# A minibinder against a Kocuria YciI family protein

The target, a YciI family protein from Kocuria: MSVYALNYVYGGPQDILTEHRPAHRAFLRELHERGVVIVSGPLEGDAALIVLRADSAEEIERIIAEDPLVVHGVVTEHTIREWTVTIGSVGSDTSA

The starting design, an 82-residue minibinder: SLSAAEIRRLKNLLADAQRAVAEGKPSYVAFYLERILKILKKMGRPSTPGEFEFLRDFMRFFRRNRRKIRRLVREARRMAAQ

Predicted structure:
Amino acid sequence: MSVYALNYVYGGPQDILTEHRPAHRAFLRELHERGVVIVSGPLEGDAALIVLRADSAEEIERIIAEDPLVVHGVVTEHTIREWTVTIGSVGSDTSA
Amino acid sequence: SLSAAEIRRLKNLLADAQRAVAEGKPSYVAFYLERILKILKKMGRPSTPGEFEFLRDFMRFFRRNRRKIRRLVREARRMAAQ
Repeated sequence: MSVYALNYVYGGPQDILTEHRPAHRAFLRELHERGVVIVSGPLEGDAALIVLRADSAEEIERIIAEDPLVVHGVVTEHTIREWTVTIGSVGSDTSA
Repeated sequence: SLSAAEIRRLKNLLADAQRAVAEGKPSYVAFYLERILKILKKMGRPSTPGEFEFLRDFMRFFRRNRRKIRRLVREARRMAAQ
């Protein structure tokens, strides 16, 4: 298990994002309860940062394929980078 | 060739586009078609059964809704230019 930084970039009409945001939040909340998502939040400029524990970037690709914002095309670009915390700590939840 | 996840995403986007056409939502139709076309551009020439199946379904959707799609896309472009 490693920690990854997943970045989303959103596109399209804001109404489409708003329509699917509740299901997206539920999707992330479930992953958080399972210890997969450590933290998640919006970034300025129609984007988001999601920090996850996973075995690989390929596993994360499989996980996010079920995200309502990915399913409905709102996420127009994403990046996945392994992330090593060297100063400070990440997350208030260690129940992986 | 496209992955299984990308094919599934295309199918979902097509269902979204069909709903948007039925509901007469110009900006939704334009958005979902743009997303589909971007993935199809990445695909290039089709080579797998899933890719051929999707293209058949996509062409059928256009054939059945051609006038309505053209009208809604034109309206979406007009709205975006304002």

Two binder helices formed the interface. Helix 1 lay against the target's helical residues Glu66, Val71 and His72. Helix 2 covered the target's Gly11–Pro13 loop and the nearby Asp15 and Ile16, and reached across to Gly73 and the strand residue Thr76.

Structures and outcomes alike were in silico predictions, not measurements. Each variant was made from, and compared with, the best design so far, called the working design.

## The central ring and its flanks

F31V shortened binder Phe31 on helix 2, whose ring lay among target Gly11, Gly12, Pro13, Ile16 and Gly73. The variant underperformed badly in silico and could not be placed reliably on the target. Glycines leave backbone exposed for a flat ring to rest on, and a short, branched valine probably could not cover that surface.

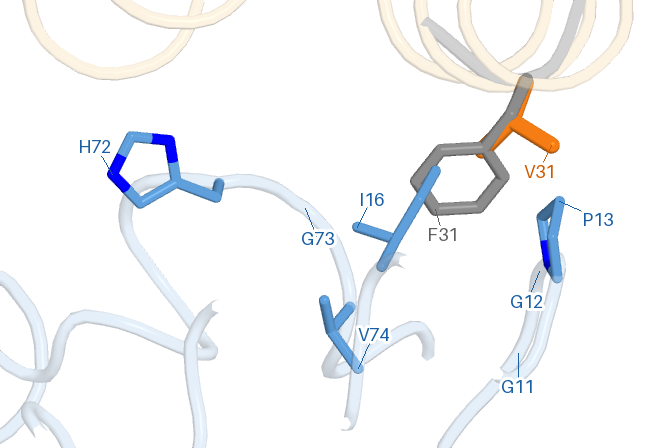
F31V laid onto the earlier design's pose, with the old side chain gray, the new one orange, and target residues including Gly12, Pro13, Ile16 and Gly73 blue. Each close-up shows one of several predicted models, with close polar atoms joined by dashes; the description keeps to bonds found in a majority of the models.

R8E+R35F replaced two binder arginines: Arg8, which formed a salt bridge with target Glu66, and Arg35, which rested on target Gly73 and Thr76. This pair underperformed by a wide margin, leaving no dependable model of the complex. Repulsion between the new glutamate and target Glu66 was plausible, but could not be separated from the effect of the phenylalanine.

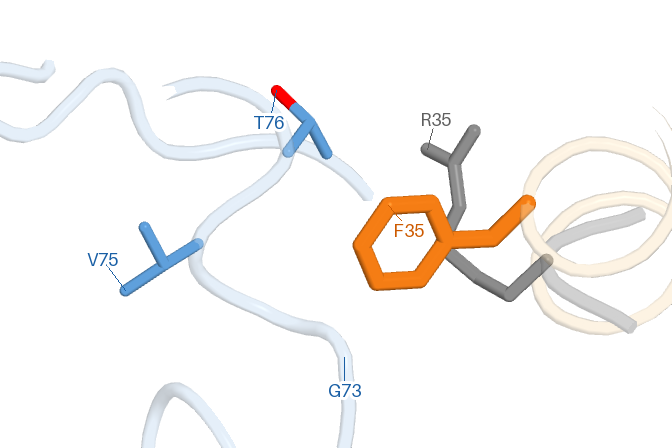
R35F beside target Gly73, Val75 and Thr76.

F31N put a small amide where the binder's ring had spanned the target's Gly11–Pro13 loop, Ile16 and Gly73. It underperformed severely in silico, and its placement was uncertain. With both a small polar and a small nonpolar residue faring poorly, the missing ring was the likely common cause.

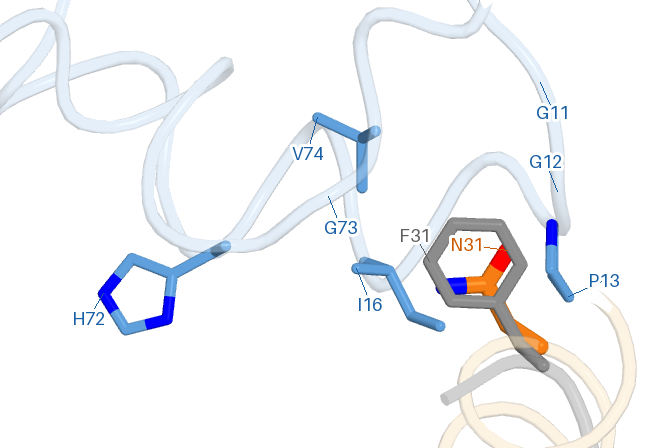
F31N among target Gly11, Gly12, Pro13, Ile16 and Gly73.

N12D+Y32F added a charge at binder Asn12, which touched target Val71, and took the hydroxyl from binder Tyr32, which touched target Ile16. The variant greatly underperformed the working design, and no trustworthy arrangement emerged. A carboxylate is costly to desolvate against valine, which made the aspartate a suspect, although this pair alone could not settle the matter.

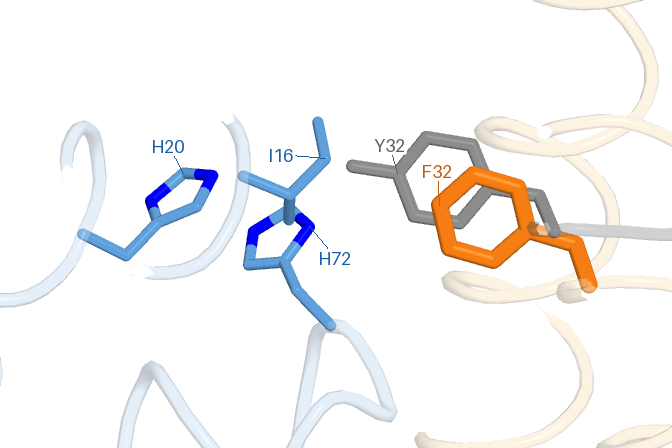
Y32F near target Ile16, His20 and His72.

R35K kept the positive charge where binder Arg35 met target Gly73 and Thr76. It underperformed in silico. The complex was too uncertain for contacts to explain why, but charge alone evidently did not make lysine a substitute in this background.

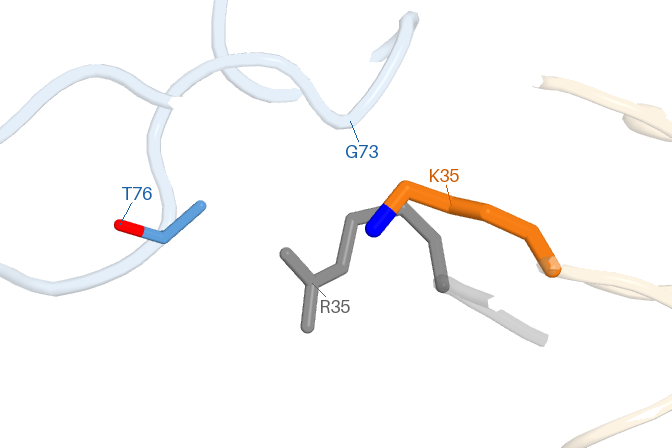
R35K with target Gly73 and Thr76.

## Helix 1 along the target's Glu66–His72 stretch

R8K made the same exchange at binder Arg8, the partner of target Glu66. The variant came out about level with the working design. Lysine found no lasting contact, and binder Leu13 slipped off target His72, suggesting that neither the salt bridge nor that packing contributed much here.

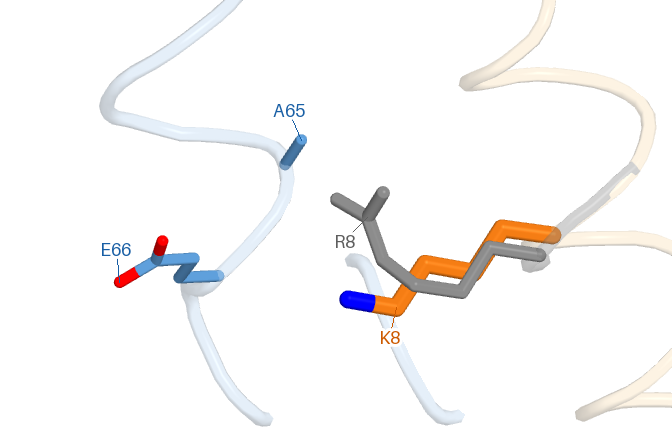
R8K with target Ala65 and Glu66.

L13V trimmed binder Leu13, which leaned on target His72. The prediction was essentially unchanged, so the starting sequence remained the working design. Valine only grazed target Val71, His72 and Gly73, another sign that close packing from this position was dispensable.

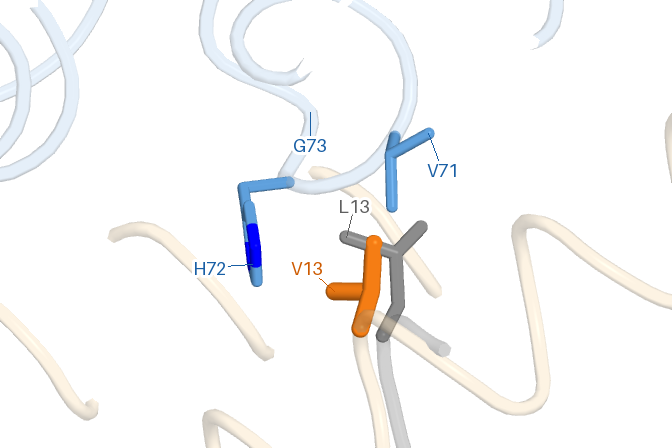
L13V opposite target Val71, His72 and Gly73.

R9Q replaced binder Arg9, which had only glancing contact with target Val70 and Val71. It outperformed the working design in silico and was carried forward. Gln9 made a hydrogen bond to the backbone of target Val70. A neutral amide with a defined partner probably suited this valine-rich patch better than a long, loosely held cation.

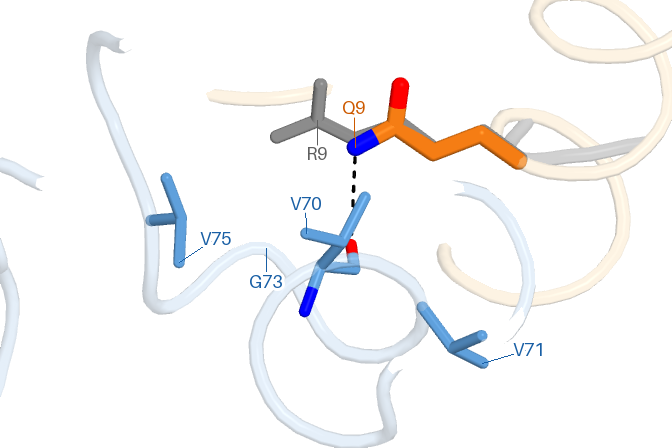
R9Q near target Val70, Val71, Gly73 and Val75.

## Helix 2 over the loops and the acidic edge

F31Y added a hydroxyl to the binder ring seated between the target's Gly11–Pro13 loop, Ile16 and Gly73. The variant underperformed in silico. Tyrosine kept that packing and even gained a hydrogen bond to the backbone of target Gly73, which binder Arg35 now also touched, while binder Leu13 lost target His72. The contacts did not readily explain the result, though the longer side chain may have strained the fit.

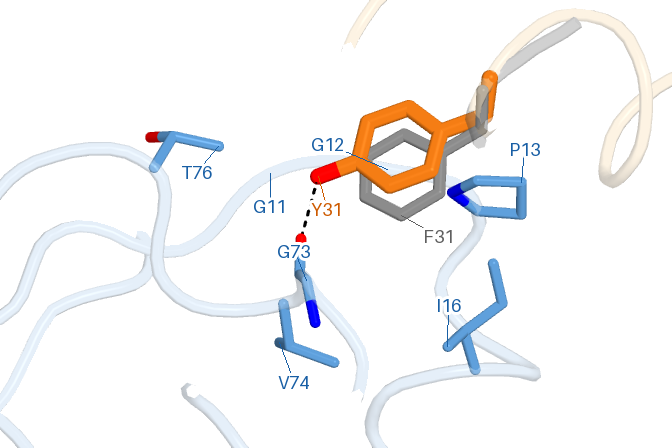
F31Y among target Gly11, Gly12, Pro13, Ile16 and Gly73.

Y28R+F31H changed binder Tyr28, then lying on target Pro13, Asp15 and Ile16, along with binder Phe31 between the target's glycine-containing loops. Together they outperformed the working design in silico, and both were kept. Arg28 formed salt bridges with target Asp15 and Glu19 while still touching Ile16. His31 lay against target Gly12, Pro13 and Ile16 and hydrogen-bonded to the Gly73 backbone, and binder Ser27 settled onto target Pro13. Charge pairing and a compact polar ring were both plausible benefits, but neither change was tested alone.

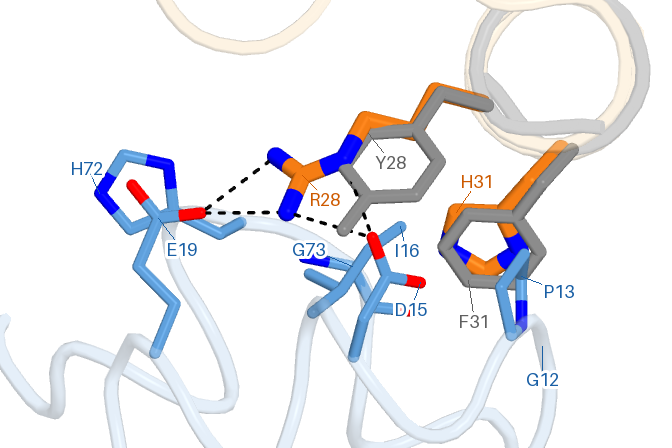
Y28R+F31H with target Pro13, Asp15, Ile16, Glu19 and Gly73.

R35Q removed the charge from binder Arg35, which in this model rested on target Thr76. It made no appreciable difference in silico and was not kept. Glutamine merely brushed target Gly73 and Thr76, so the arginine's packing seemed to add little in this background.

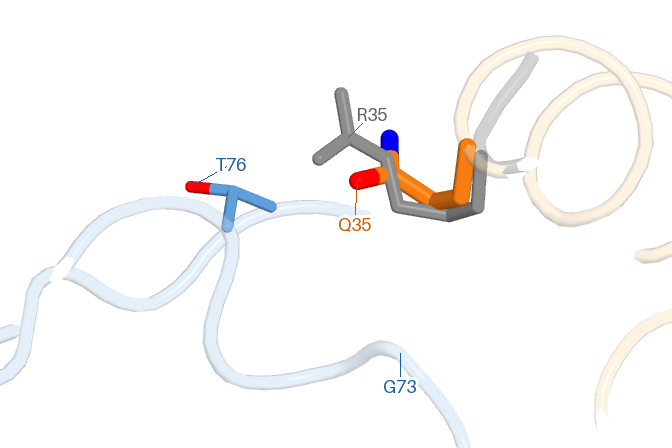
R35Q beside target Gly73 and Thr76.

## The hydrophobic contacts at target Val71 and Ile16

N12T exchanged binder Asn12, against target Val71, for threonine. This variant outperformed in silico and became the working design. Thr12 stayed on target Val71, and binder Gln9 now packed there too. Threonine's methyl group probably offered the valine a better surface than an amide had, consistent with the earlier suspicion about aspartate.

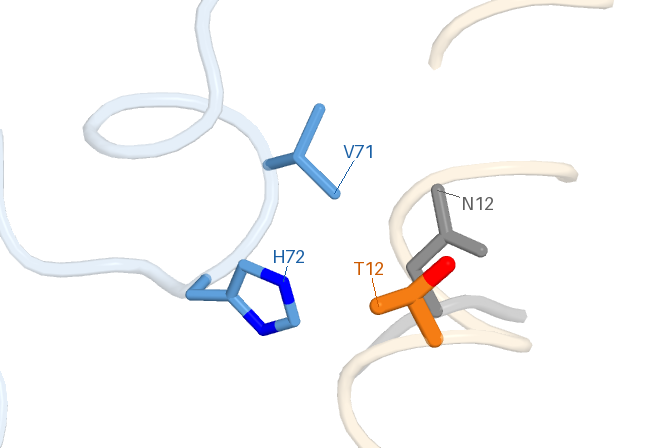
N12T against target Val71 and His72.

Q9M+R28N altered binder Gln9, which engaged target Val70 and Val71, and binder Arg28, which bridged target Asp15 and Glu19 and touched Ile16. The pair underperformed heavily in silico. Methionine lost the backbone hydrogen bond and hardly met the target. Asn28 touched target Pro13 and Ile16 and hydrogen-bonded to Asp15, but the salt bridges were gone. Either loss, or both, could have been responsible.

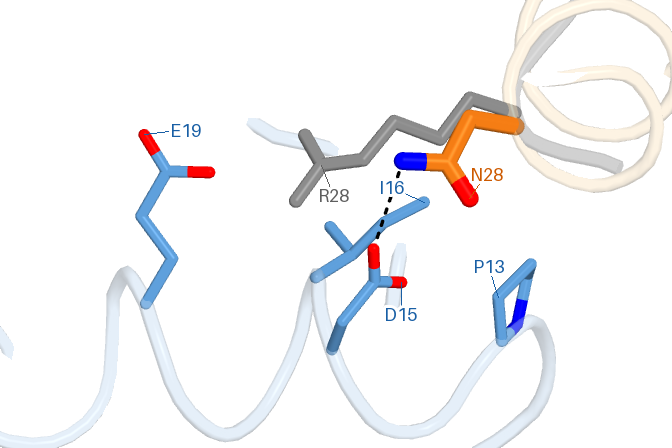
R28N with target Pro13, Asp15, Ile16 and Glu19.

Y32F, now on its own, removed the hydroxyl from binder Tyr32 beside target Ile16. It roughly matched the working design, and tyrosine stayed. Phenylalanine held the same contact, while binder Thr12 gained one with target His72. The hydroxyl thus looked unnecessary, pointing toward N12D as the trouble in the earlier pair, although the background had since changed.

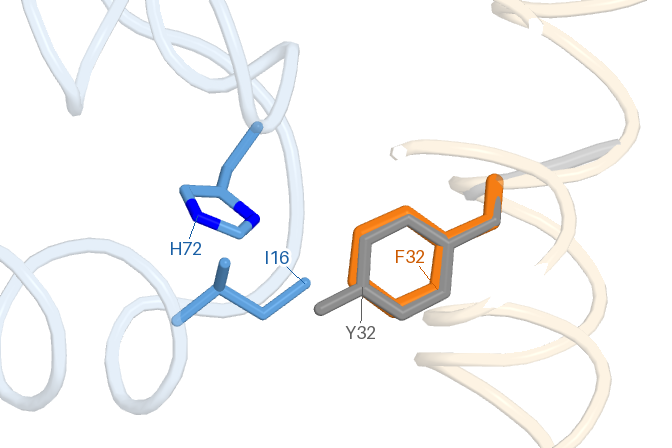
Y32F next to target Ile16 and His72.

Q9N took one methylene from binder Gln9, which bonded to the target's Val70 backbone and lay against Val71. In silico, it underperformed by a large margin. Asparagine still touched target Val71 but bonded to that residue's backbone instead. Binder Ser27 left target Pro13, and binder His31 picked up target Val74. The shorter amide apparently could not reach the original partner, and may have shifted the binder in finding another.

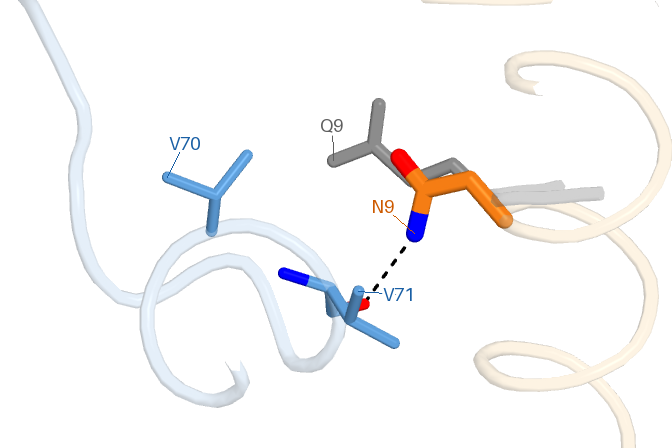
Q9N with target Val70 and Val71.

## Around target His72, Gly73 and Thr76

R8K+D16Q changed binder Arg8, paired with target Glu66, and binder Asp16, hydrogen-bonded to target His72. The combination underperformed in silico. Lys8 kept the salt bridge, but Gln16 only rested against the histidine. Binder His31 moved its backbone bond from target Gly73 to His72 and left Gly12, and binder Arg35 left target Thr76. New hydrogen bonds from binder Gln9 and Tyr32 did not make up the difference. Since R8K alone had been neutral in an earlier background, losing the aspartate was the likelier cause.

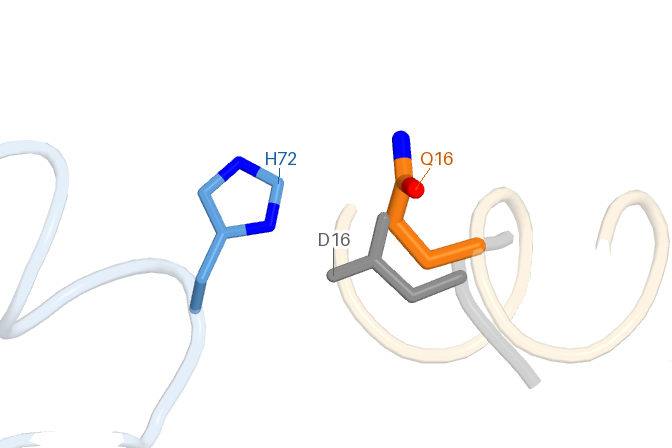
D16Q facing target His72.

D16L+R35Q put leucine in place of binder Asp16, the partner of target His72, and glutamine in place of binder Arg35, over target Gly73 and Thr76. This variant underperformed sharply in silico. Leu16 touched the histidine without a hydrogen bond, and Gln35 retained only Gly73. Binder Gln9, Leu13 and Ser27 lost packing, although binder His31 and Lys38 gained bonds to the target backbone. R35Q alone had been tolerated, so suspicion again fell on the missing aspartate.

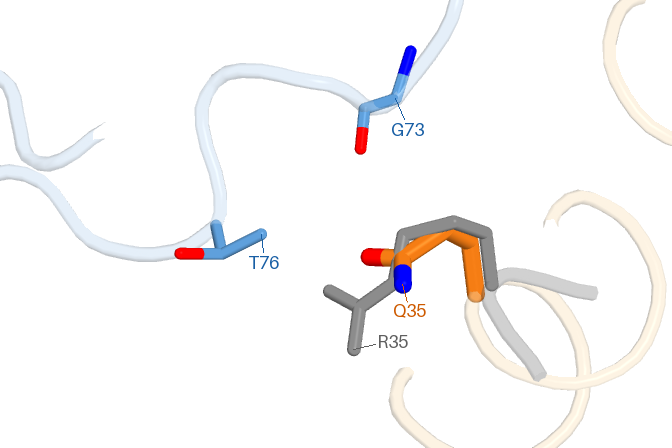
R35Q near target Gly73 and Thr76.

R35N placed a short amide where binder Arg35 lay on target Gly73 and Thr76. The result was on a par with the working design, and the change was not adopted. Asn35 scarcely reached target Gly73. Elsewhere, binder Gln9 and Arg28 gained bonds to the target backbone, binder His31 switched its bond from target Gly73 to His72, and packing on target Gly12 and Pro13 thinned. These shifts may have offset one another.

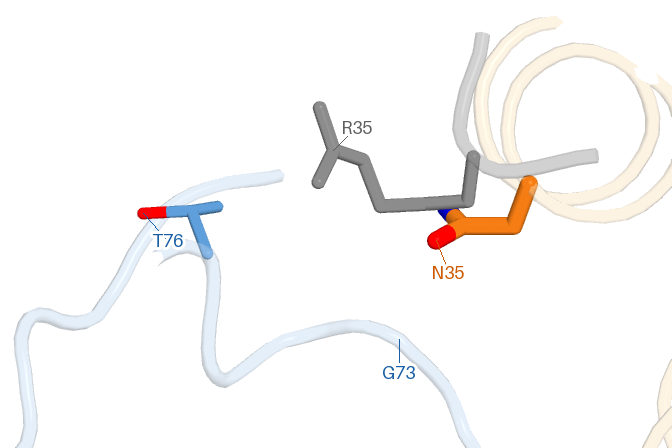
R35N alongside target Gly73 and Thr76.

## The whole interface

The best design carried R9Q+N12T+Y28R+F31H. It far outperformed the starting design in silico, and its interface was predicted with confidence.

Its sequence: SLSAAEIRQLKTLLADAQRAVAEGKPSRVAHYLERILKILKKMGRPSTPGEFEFLRDFMRFFRRNRRKIRRLVREARRMAAQ

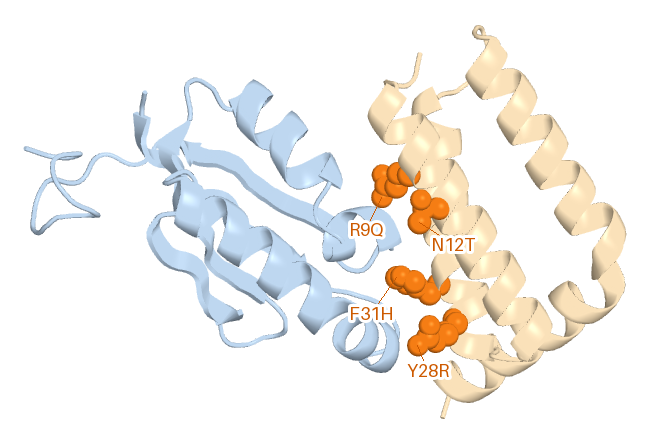
The final complex, with the target pale blue, the binder pale orange, and side chains that differ from the start as orange spheres.

On binder helix 1, the predictions favored glutamine at position 9, long enough to reach the target's Val70 backbone, threonine at 12 against target Val71, and aspartate at 16 bonded to target His72. On helix 2, they favored arginine at 28 facing target Asp15 and Glu19 together with histidine at 31, a compact ring between the target's loops. Either tyrosine or phenylalanine at 32 served to cover target Ile16.

Binder positions 8, 13 and 35 were more forgiving, although lysine at 35 was disfavored. The clearest things to avoid, by these predictions, were valine, asparagine or tyrosine at 31 and a shorter amide at 9. Paired changes also argued, less directly, against an acid at 12, giving up the aspartate at 16, or removing the positive charge at 28.